# Tuning an antibody against a GreA/GreB domain protein

Our target is a Burkholderiales protein containing the C-terminal domain of the transcription elongation factor GreA/GreB. The site combines a hydrophobic patch on its strands, charged residues at the rim, and nearby loops and short helical turns.

Here is the target: MNKLHMSERWMNELDLARINKLNAPFPPELREAIDDAEVIKPQEMPADVITMNSLFTIVEKESGSSNKLMLCYPSDAEPAKGFISVLSPAGASLLGRKAGTLAQWATPNGEQHFAMVKEILFQPEASGDYTT

And here is our starting antibody Fv: VH: EVQLVQSGAEVKKPGESLKISCKGSGYTFTDYWIGWVRQMPGKGLEWMGIIYPDFSFKRYSPSFQGQVTISADKSITTAYLQWSSLKASDTAMYYCARQDLYKEEKEEYWGQGTLVTVSS VL: DIVMTQTPLSSPVTLGQPASISCRSSQSVYHPSLGDVLSWLQQRPGQPPRLLIYKVSNRASGVPDRFSGSGAGTDFTLKISRVEAEDVGVYYCMQDRILPFTFGGGTKVEIK

Predicted complex (target, then binder):
Amino acid sequence: MNKLHMSERWMNELDLARINKLNAPFPPELREAIDDAEVIKPQEMPADVITMNSLFTIVEKESGSSNKLMLCYPSDAEPAKGFISVLSPAGASLLGRKAGTLAQWATPNGEQHFAMVKEILFQPEASGDYTT
Amino acid sequence: EVQLVQSGAEVKKPGESLKISCKGSGYTFTDYWIGWVRQMPGKGLEWMGIIYPDFSFKRYSPSFQGQVTISADKSITTAYLQWSSLKASDTAMYYCARQDLYKEEKEEYWGQGTLVTVSS
Amino acid sequence: DIVMTQTPLSSPVTLGQPASISCRSSQSVYHPSLGDVLSWLQQRPGQPPRLLIYKVSNRASGVPDRFSGSGAGTDFTLKISRVEAEDVGVYYCMQDRILPFTFGGGTKVEIK
């Protein structure tokens, strides 16, 4: 029996609620992520999905460069150190994506950037933290 | 080869501070987690916490949260375990270990241990 | 926290005979991509622990095939098919699925 293919994005209820309380404009990538995501309980989150406060690696499609990133709320952002805001185009495009899938976002110049999610190094939900 | 070399044994009095070290070599230090494990004399193993050095990202066991500080200095490929004020109950062997998370193939490497003795 | 309960606490064994060590987790350690995230460690007298088995049944590099692991759900077993003198020590199960990671209380294997 074929099971229905789930949304290509997942988001836990707590992260969505916190994101909706941010006092800032949402980039188009974040609006798309919210609209497309299957919203589920933190306890049901697949372990290979990028969630808020996840640590993960991406591979840039053009250069092949590997980067380690942490997805965070705006107040914790330090992009030069790899702490990227969920309100950034990159952060918004990565939120809710599964390892092995491609993310795409526009730079401020309007250039399109592509990266594959390679590996989830740490996910709060997978480690039993359903409240961070 | 992968090695974790810990600092030497310590004899301390209650109330003193202490920082013990775990130096990694033979691998890319910033790509791997380092965990700390306590073993009280004659007792089993207790997981204390873990750090990912590249981001100084760490998680503590609730039993050790606020009791110790885990840190790393990636420029010298060294992880640390630190007490601001030792208690006699901190007397134990302390191990560091390179621990894999979420890996299909698991490799695990342990330091030789650091004996900490705290007595008046 | 996941509580890991080992039995027996001590397993005196005649040289060349089998040993069996049981570990029960208080809740699931299952990962959708990895299966049950359950490891066994060996600590010989005066030495640091070493990894024997990971993901229930996979032997770590250099571990003799007399060591085997099995189990599912919350019940796991380490078996030593023929105990040798070098197998004396304490054996721990460990889960590293859910933080905080936790060890069983240990099982001492000794030659009687």
């Amino acid at each position: 029996m074929n099971k229905l293919h789930m949304s290509e994005r997942w988001m836990n209820e707590l992260d969505l609620a916190r994101i909706n309380k941010l006092n800032a404009p949402f980039p188009p990538e974040l609006r798309e992520a919210i609209d497309d995501a299957e919203v589920i309980k933190p306890q049901e989150m697949p372990a290979d999905v990028i969630t808020m406060n996840s640590l993960f690696t991406i591979v840039e499609k053009e250069s092949g460069s590997s980067n380690k990133l942490m997805l965070c709320y705006p107040s914790d952002a330090e992009p030069a150190k790899g702490f990227i805001s969920v309100l950034s185009p990159a952060g918004a495009s990565l939120l809710g994506r599964k390892a092995g899938t491609l993310a795409q976002w526009a730079t401020p110049n309007g250039e399109q950037h592509f990266a594959m999610v390679k590996e989830i190094l740490f996910q709060p939900e997978a480690s039993g933290d359903y409240t961070t | 080869e992968v090695q974790l070399v810990q600092s030497g044994a310590e004899v301390k009095k209650p109330g003193e501070s202490l920082k013990i070290s775990c130096k990694g070599s033979g691998y890319t230090f910033t790509d791997y987690w380092i965990g700390w494990v306590r073993q009280m004399p004659g007792k089993g193993l207790e997981w204390m916490g873990i750090i990912y050095p590249d981001f100084s990202f760490k998680r503590y066991s609730p039993s050790f949260q606020g009791q110790v500080t885990i840190s790393a200095d990636k420029s010298i490929t060294t992880a640390y375990l630190q007490w601001s004020s030792l208690k006699a109950s901190d007397t134990a062997m302390y191990y560091c270990a390179r621990q894999d998370l979420y890996k299909e193939e698991k490799e695990e490497y342990w330091g030789q241990g650091t004996l900490v003795t705290v007595s008046s | 926290d996941i509580v890991m309960t080992q039995t027996p606490l001590s397993s005196p064994v005649t040289l060349g005979q089998p040993a069996s060590i049981s570990c029960r987790s208080s809740q699931s350690v299952y990962h959708p991509s990895l299966g049950d995230v359950l490891s066994w460690l060996q600590q010989r007298p005066g030495q640091p622990p070493r990894l024997l088995i990971y993901k229930v049944s996979n032997r770590a590099s250099g571990v003799p095939d007399r060591f085997s692991g099995s189990g599912a759900g919350t019940d796991f077993t380490l078996k030593i098919s023929r105990v040798e003198a070098e197998d004396v020590g304490v054996y721990y199960c460990m889960q590293d699925r859910i933080l905080p990671f936790t060890f069983g209380g240990g099982t001492k294997v000794e030659i009687k």

Numbering runs sequentially along each chain. Antibody residues carry VH or VL, and unprefixed residues belong to the target. Every structure and outcome we discuss is computed, not measured.

At the start, VH aromatic rings cover L55, M70, F83, L121 and F122. VH D31 and VH D54 form salt bridges with K68, while VL reaches A47 and the stretch from A126 to G128.

## VH Y52F and VH L101D

VH Y52 lies against L55, K68 and L121 and hydrogen-bonds to K68. VH L101 only grazes L121.

The variant ranks far worse than the start and yields no reliable pose. Removing the hydroxyl or placing a charge beside L121 could be responsible, but we cannot separate the two.

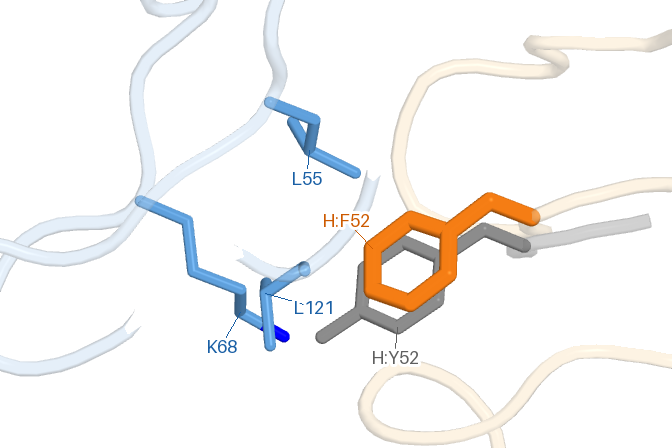
VH Y52F beside L55, K68 and L121, with the old side chain gray, the new one orange and target residues blue. Throughout, dashed lines are the polar contacts of just the one model drawn; the description keeps to bonds found in a majority of the models.

## VH F57Y and VL I98L

VH F57 rests on M70 and F122, and VL I98 on S127 and G128.

Predicted binding is weaker, so the start remains the current lead. The tyrosine keeps its partners and adds a hydrogen bond to the N53 backbone, but the leucine loses G128. VH R59 trades F122 for a salt bridge with D129. Perhaps the new polar contacts do not repay the lost packing.

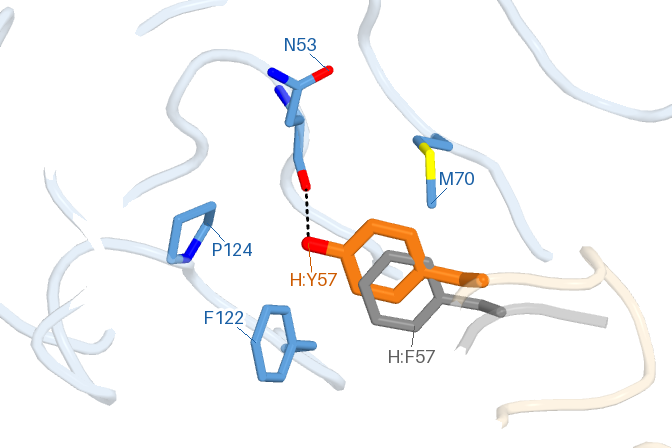
VH F57Y with N53, M70, F122 and P124.

## VH T30E and VH K58P

VH T30 hydrogen-bonds to K68 through its backbone, while VH K58 has no lasting target contact.

This pair ranks better and becomes the current lead. Neither new residue engages the target, yet VH W33 and VH Y102 gain hydrogen bonds to the backbones of L121 and Q123, respectively. VH D54 now packs against K68, although VH Y52 loses its bond there. The benefit looks indirect, possibly through proline restraining CDR-H2 or glutamate adding negative charge near K68.

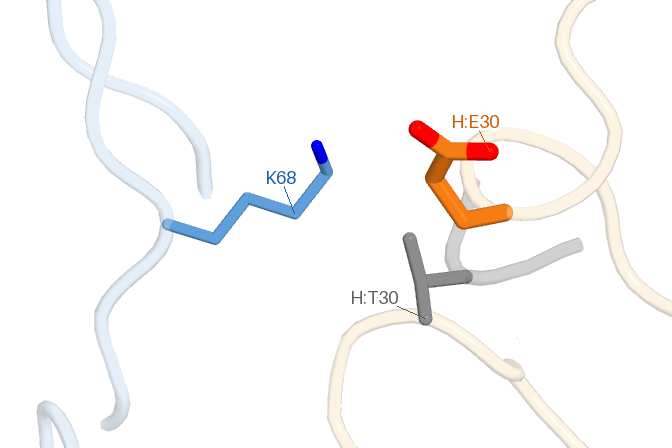
VH T30E near K68.

## VH F55M and VL L34I

In the current lead, VH F55 nestles among L55, K68, L69, M70, G82 and F83, and VL L34 touches A47.

Here predicted binding is far weaker. Methionine keeps all those neighbors except M70, and isoleucine lets go of A47. Thinner packing in both places may add up.

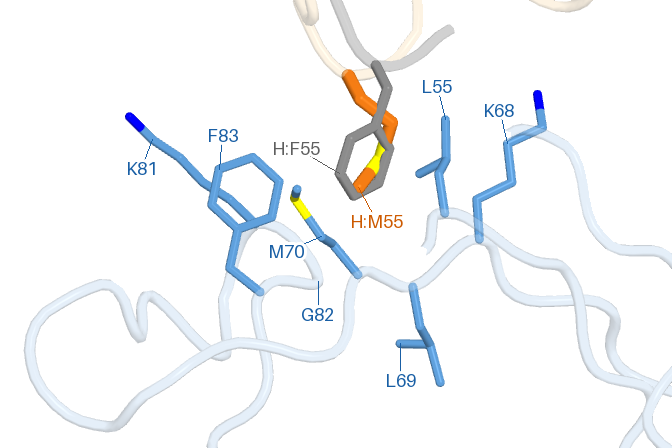
VH F55M among L55, K68, L69, M70 and F83.

## VH F55T and VL S33M

VH F55 occupies that same patch. VL S33 sits against P46 and hydrogen-bonds to the A47 backbone.

The variant ranks far worse, with no dependable pose to inspect. Threonine may be too small and polar for the patch, and methionine lacks serine's hydroxyl, so either could hurt.

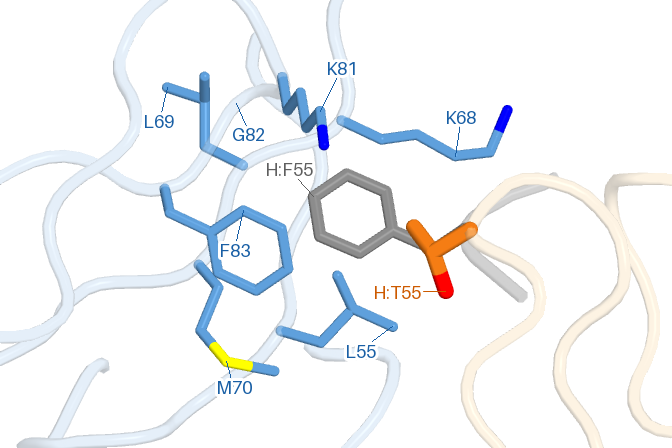
VH F55T laid onto the earlier design's pose, near L55, K68, M70 and F83.

## VL R97V and VL L99H

VL R97 hydrogen-bonds to Y130 and the backbones of E125 and A126. VL L99 contacts F122 and S127, pairing backbone to backbone with the latter.

We get weaker predicted binding. Valine merely brushes A126 and S127, while histidine keeps S127 but loses F122. VH Y102 also loses its packing on L121 and F122. Valine's side chain cannot donate hydrogen bonds, a plausible cost alongside the reduced cover of F122.

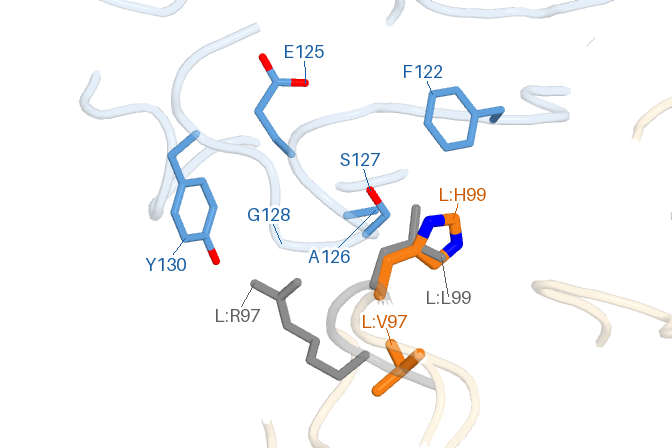
VL R97V and VL L99H with F122, E125, A126, S127 and Y130.

## VH F55M and VL S33N

Again we replace the VH F55 ring over L55 and F83, together with VL S33, which meets P46 and A47.

This combination ranks far worse, and its pose is too uncertain to read. Asparagine can hydrogen-bond, but its extra length may not fit beside A47. The methionine may contribute too.

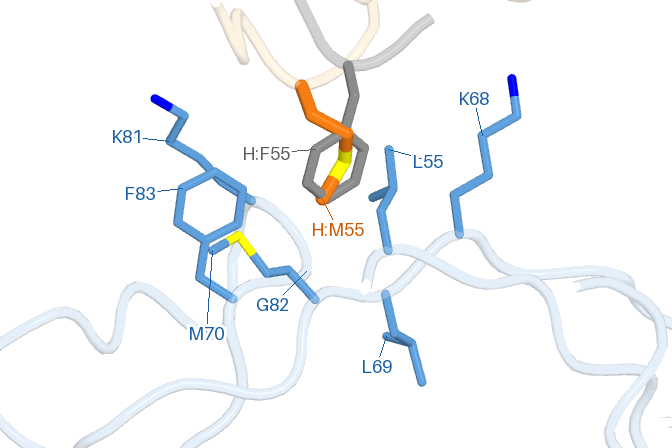
VH F55M with L55, K68, M70, G82 and F83.

## VH F57Y and VL F101L

VH F57 covers M70 and F122, whereas VL F101 just skims S127.

Predicted binding comes out far weaker. Tyrosine retains the packing, and leucine has no stable target contact. VH W33 loses its bond to L121, and VH Y102 its packing on L121 and F122. The VL ring may support these loops, though VH F57Y has now appeared in both this setback and an earlier one.

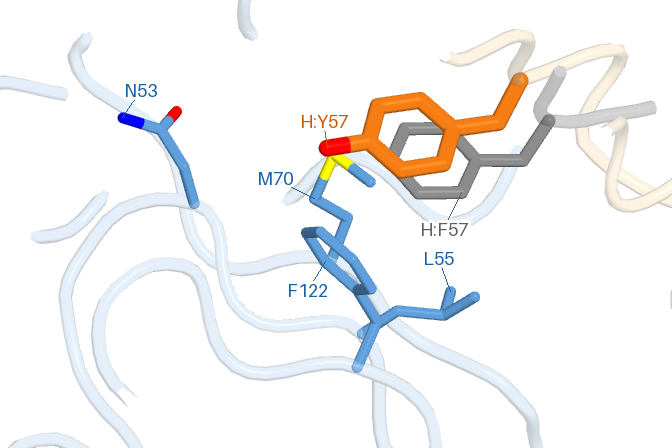
VH F57Y beside N53, L55, M70 and F122.

## VL L34I

Now VL L34, which leans on A47, changes alone.

The variant ranks worse. The A47 contact disappears, as do the bonds from VH W33 to L121 and VH Y102 to Q123. Branching closer to the backbone apparently fits less well. Since the loss is larger when VH F55M accompanies it, that mutation probably carries its own cost in this background.

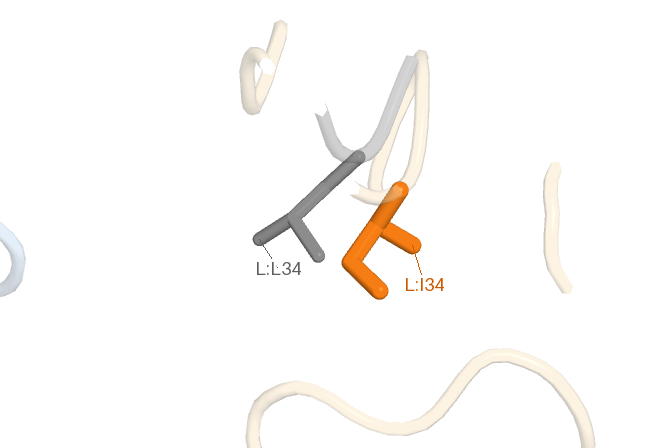
VL L34I, with the old binder laid onto the new pose and no target residue close enough to draw.

## VL L38Y

VL L38 belongs to CDR-L1 and makes no sustained contact with the target.

Predicted binding is stronger, and we carry this mutation into the current lead. Tyrosine also stays off the target, and VL R97 loses its bond to E125. The contacts do not explain the gain.

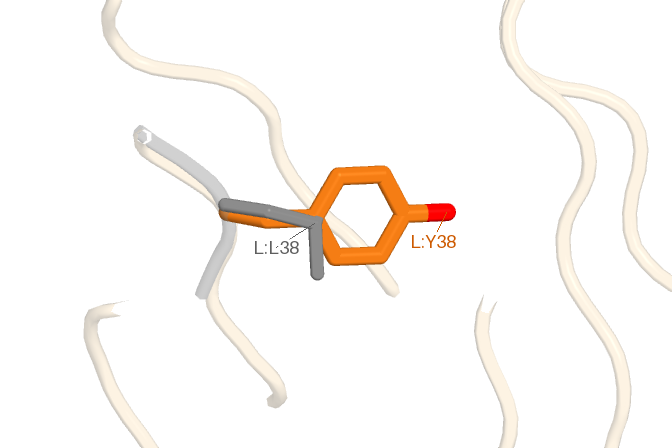
VL L38Y, with no target residue near enough to show.

## VH F55M and VL V37S

VH F55 still spans the patch that includes L55, M70 and F83. VL V37 has no regular target partner.

The variant ranks better, so both mutations join the current lead. Methionine holds L55, K68, L69 and F83 but gives up M70 and G82. VH F57 now reaches L55, and VL R97 regains E125 and packs against A126.

Why does VH F55M fare differently here? Its partner differs, VL Y38 is present, and VL S33 and VL L34 are intact. Methionine may simply be tolerated in this setting, and we cannot credit either mutation alone.

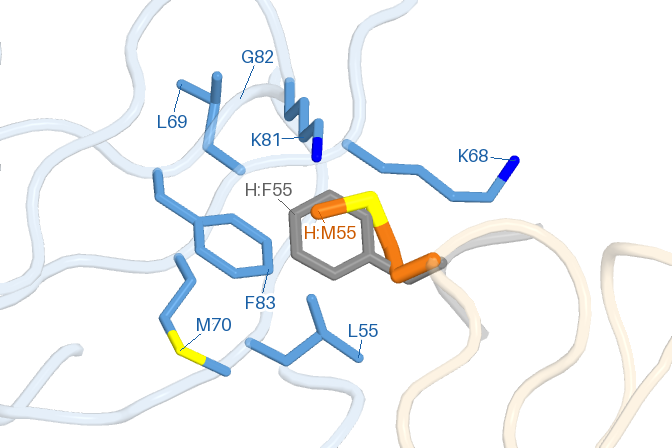
VH F55M alongside L55, K68, L69, M70 and F83.

## VH K103A and VL L34T

VH K103 forms a salt bridge with E119, and VL L34 rests on A47.

Together these mutations weaken predicted binding. Alanine loses the bridge and threonine hardly reaches A47, although VL S33 picks up packing there. Both the missing charge and the shorter VL side chain are plausible causes.

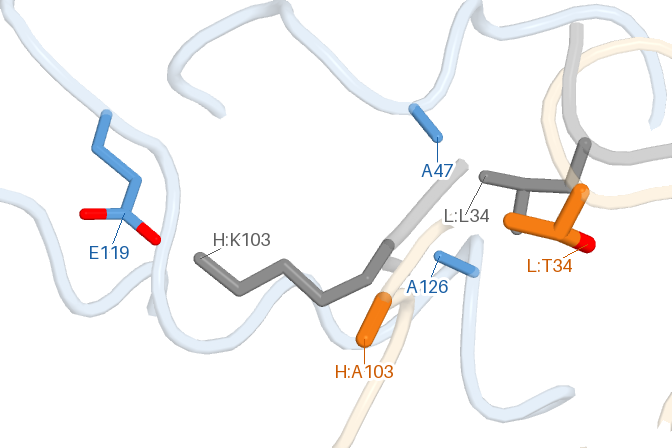
VL L34T and VH K103A with A47, E119 and A126.

## VH M55V and VL H31I

VH M55 contacts L55, K68, L69 and F83. VL H31 hydrogen-bonds to the M45 backbone and lies against P46 and A47.

The ranking is essentially unchanged, and we keep the current lead. Valine retains only L55 and K68, isoleucine moves onto A126, and VL R97 loses E125 and A126. The new packing may compensate, but the contacts leave this tolerance largely unexplained.

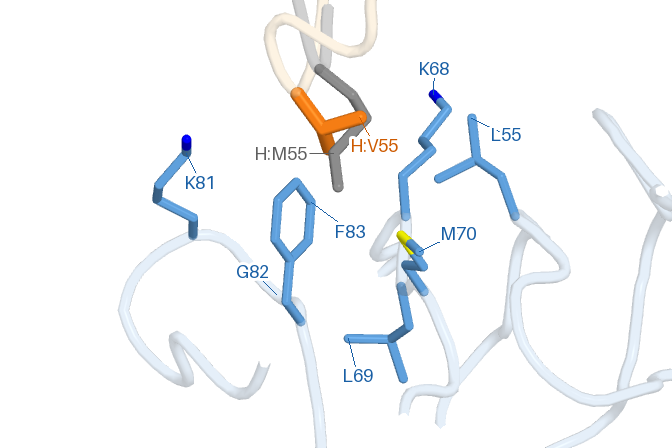
VH M55V near L55, K68, L69 and F83.

## VL L34Y and VL R97S

VL L34 touches A47, while VL R97 bonds to E125, A126 and Y130.

This variant ranks far worse. Tyrosine keeps A47, but serine only grazes A126 and S127. VL H31 and VL S33 lose their bonds to the M45 and A47 backbones. Serine is probably too short to replace arginine, and the bulky tyrosine may displace CDR-L1.

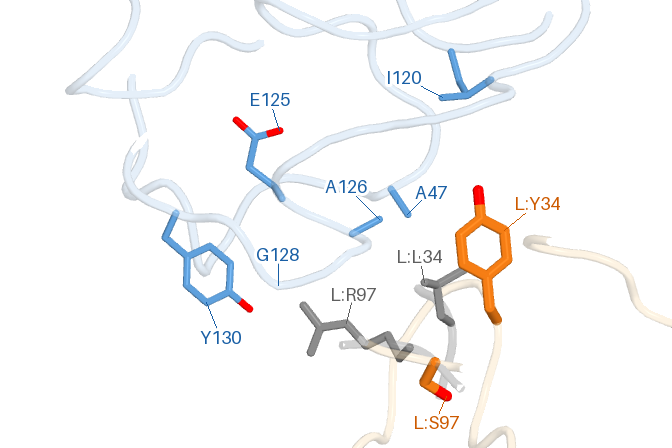
VL R97S and VL L34Y with A47, E125, A126 and Y130.

## VH R59Y and VL R97F

VH R59 lies against F122, and VL R97 holds its network with E125, A126 and Y130.

Predicted binding is far weaker, and no trustworthy pose emerges. Phenylalanine offers bulk without arginine's hydrogen-bond donors, which may matter, though we cannot exclude a disturbance at F122.

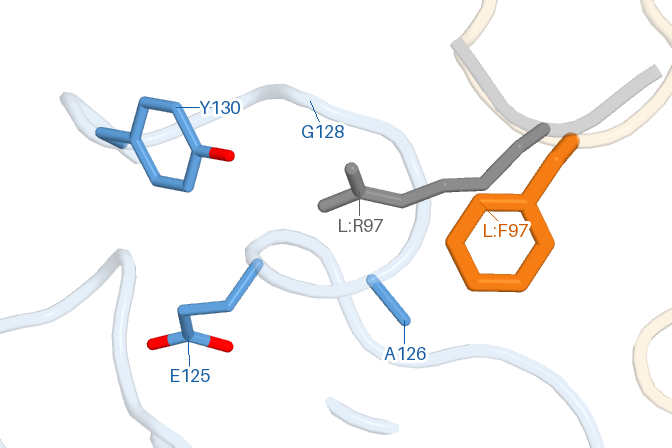
VL R97F beside E125, A126, G128 and Y130.

## What this target wants from a binder

The best design carries VH T30E, VH F55M, VH K58P, VL V37S and VL L38Y. It ranks far better than the start, with a confidently predicted interface.

Here is its sequence: VH: EVQLVQSGAEVKKPGESLKISCKGSGYTFEDYWIGWVRQMPGKGLEWMGIIYPDMSFPRYSPSFQGQVTISADKSITTAYLQWSSLKASDTAMYYCARQDLYKEEKEEYWGQGTLVTVSS VL: DIVMTQTPLSSPVTLGQPASISCRSSQSVYHPSLGDSYSWLQQRPGQPPRLLIYKVSNRASGVPDRFSGSGAGTDFTLKISRVEAEDVGVYYCMQDRILPFTFGGGTKVEIK

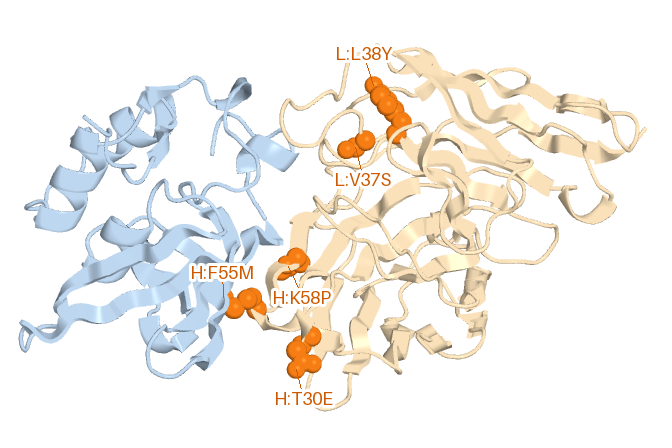
The final complex, with the target pale blue, the binder pale orange and side chains that differ from the start as orange spheres.

The predictions favor aromatic cover over L55, M70, L121 and F122, supplied by VH W33, VH Y52, VH F57 and VH Y102, with VH R59 and VL L99 also against F122. VH position 55 suits a hydrophobic side chain whose acceptable size depends on context. At the rim, the best design keeps complementary charges: VH D31 and VH D54 for K68, and VH K103 for E119.

On VL, the predictions favor a small hydrogen-bonding serine at position 33, leucine at 34 against A47, and arginine at 97 to reach Y130 and the nearby backbone. They argue against replacing these residues, or introducing tyrosine at VH position 57, although only VL L34I isolates such a penalty. They also favor tyrosine at VL position 38, a reminder that a residue can strengthen predicted binding without steadily touching the target.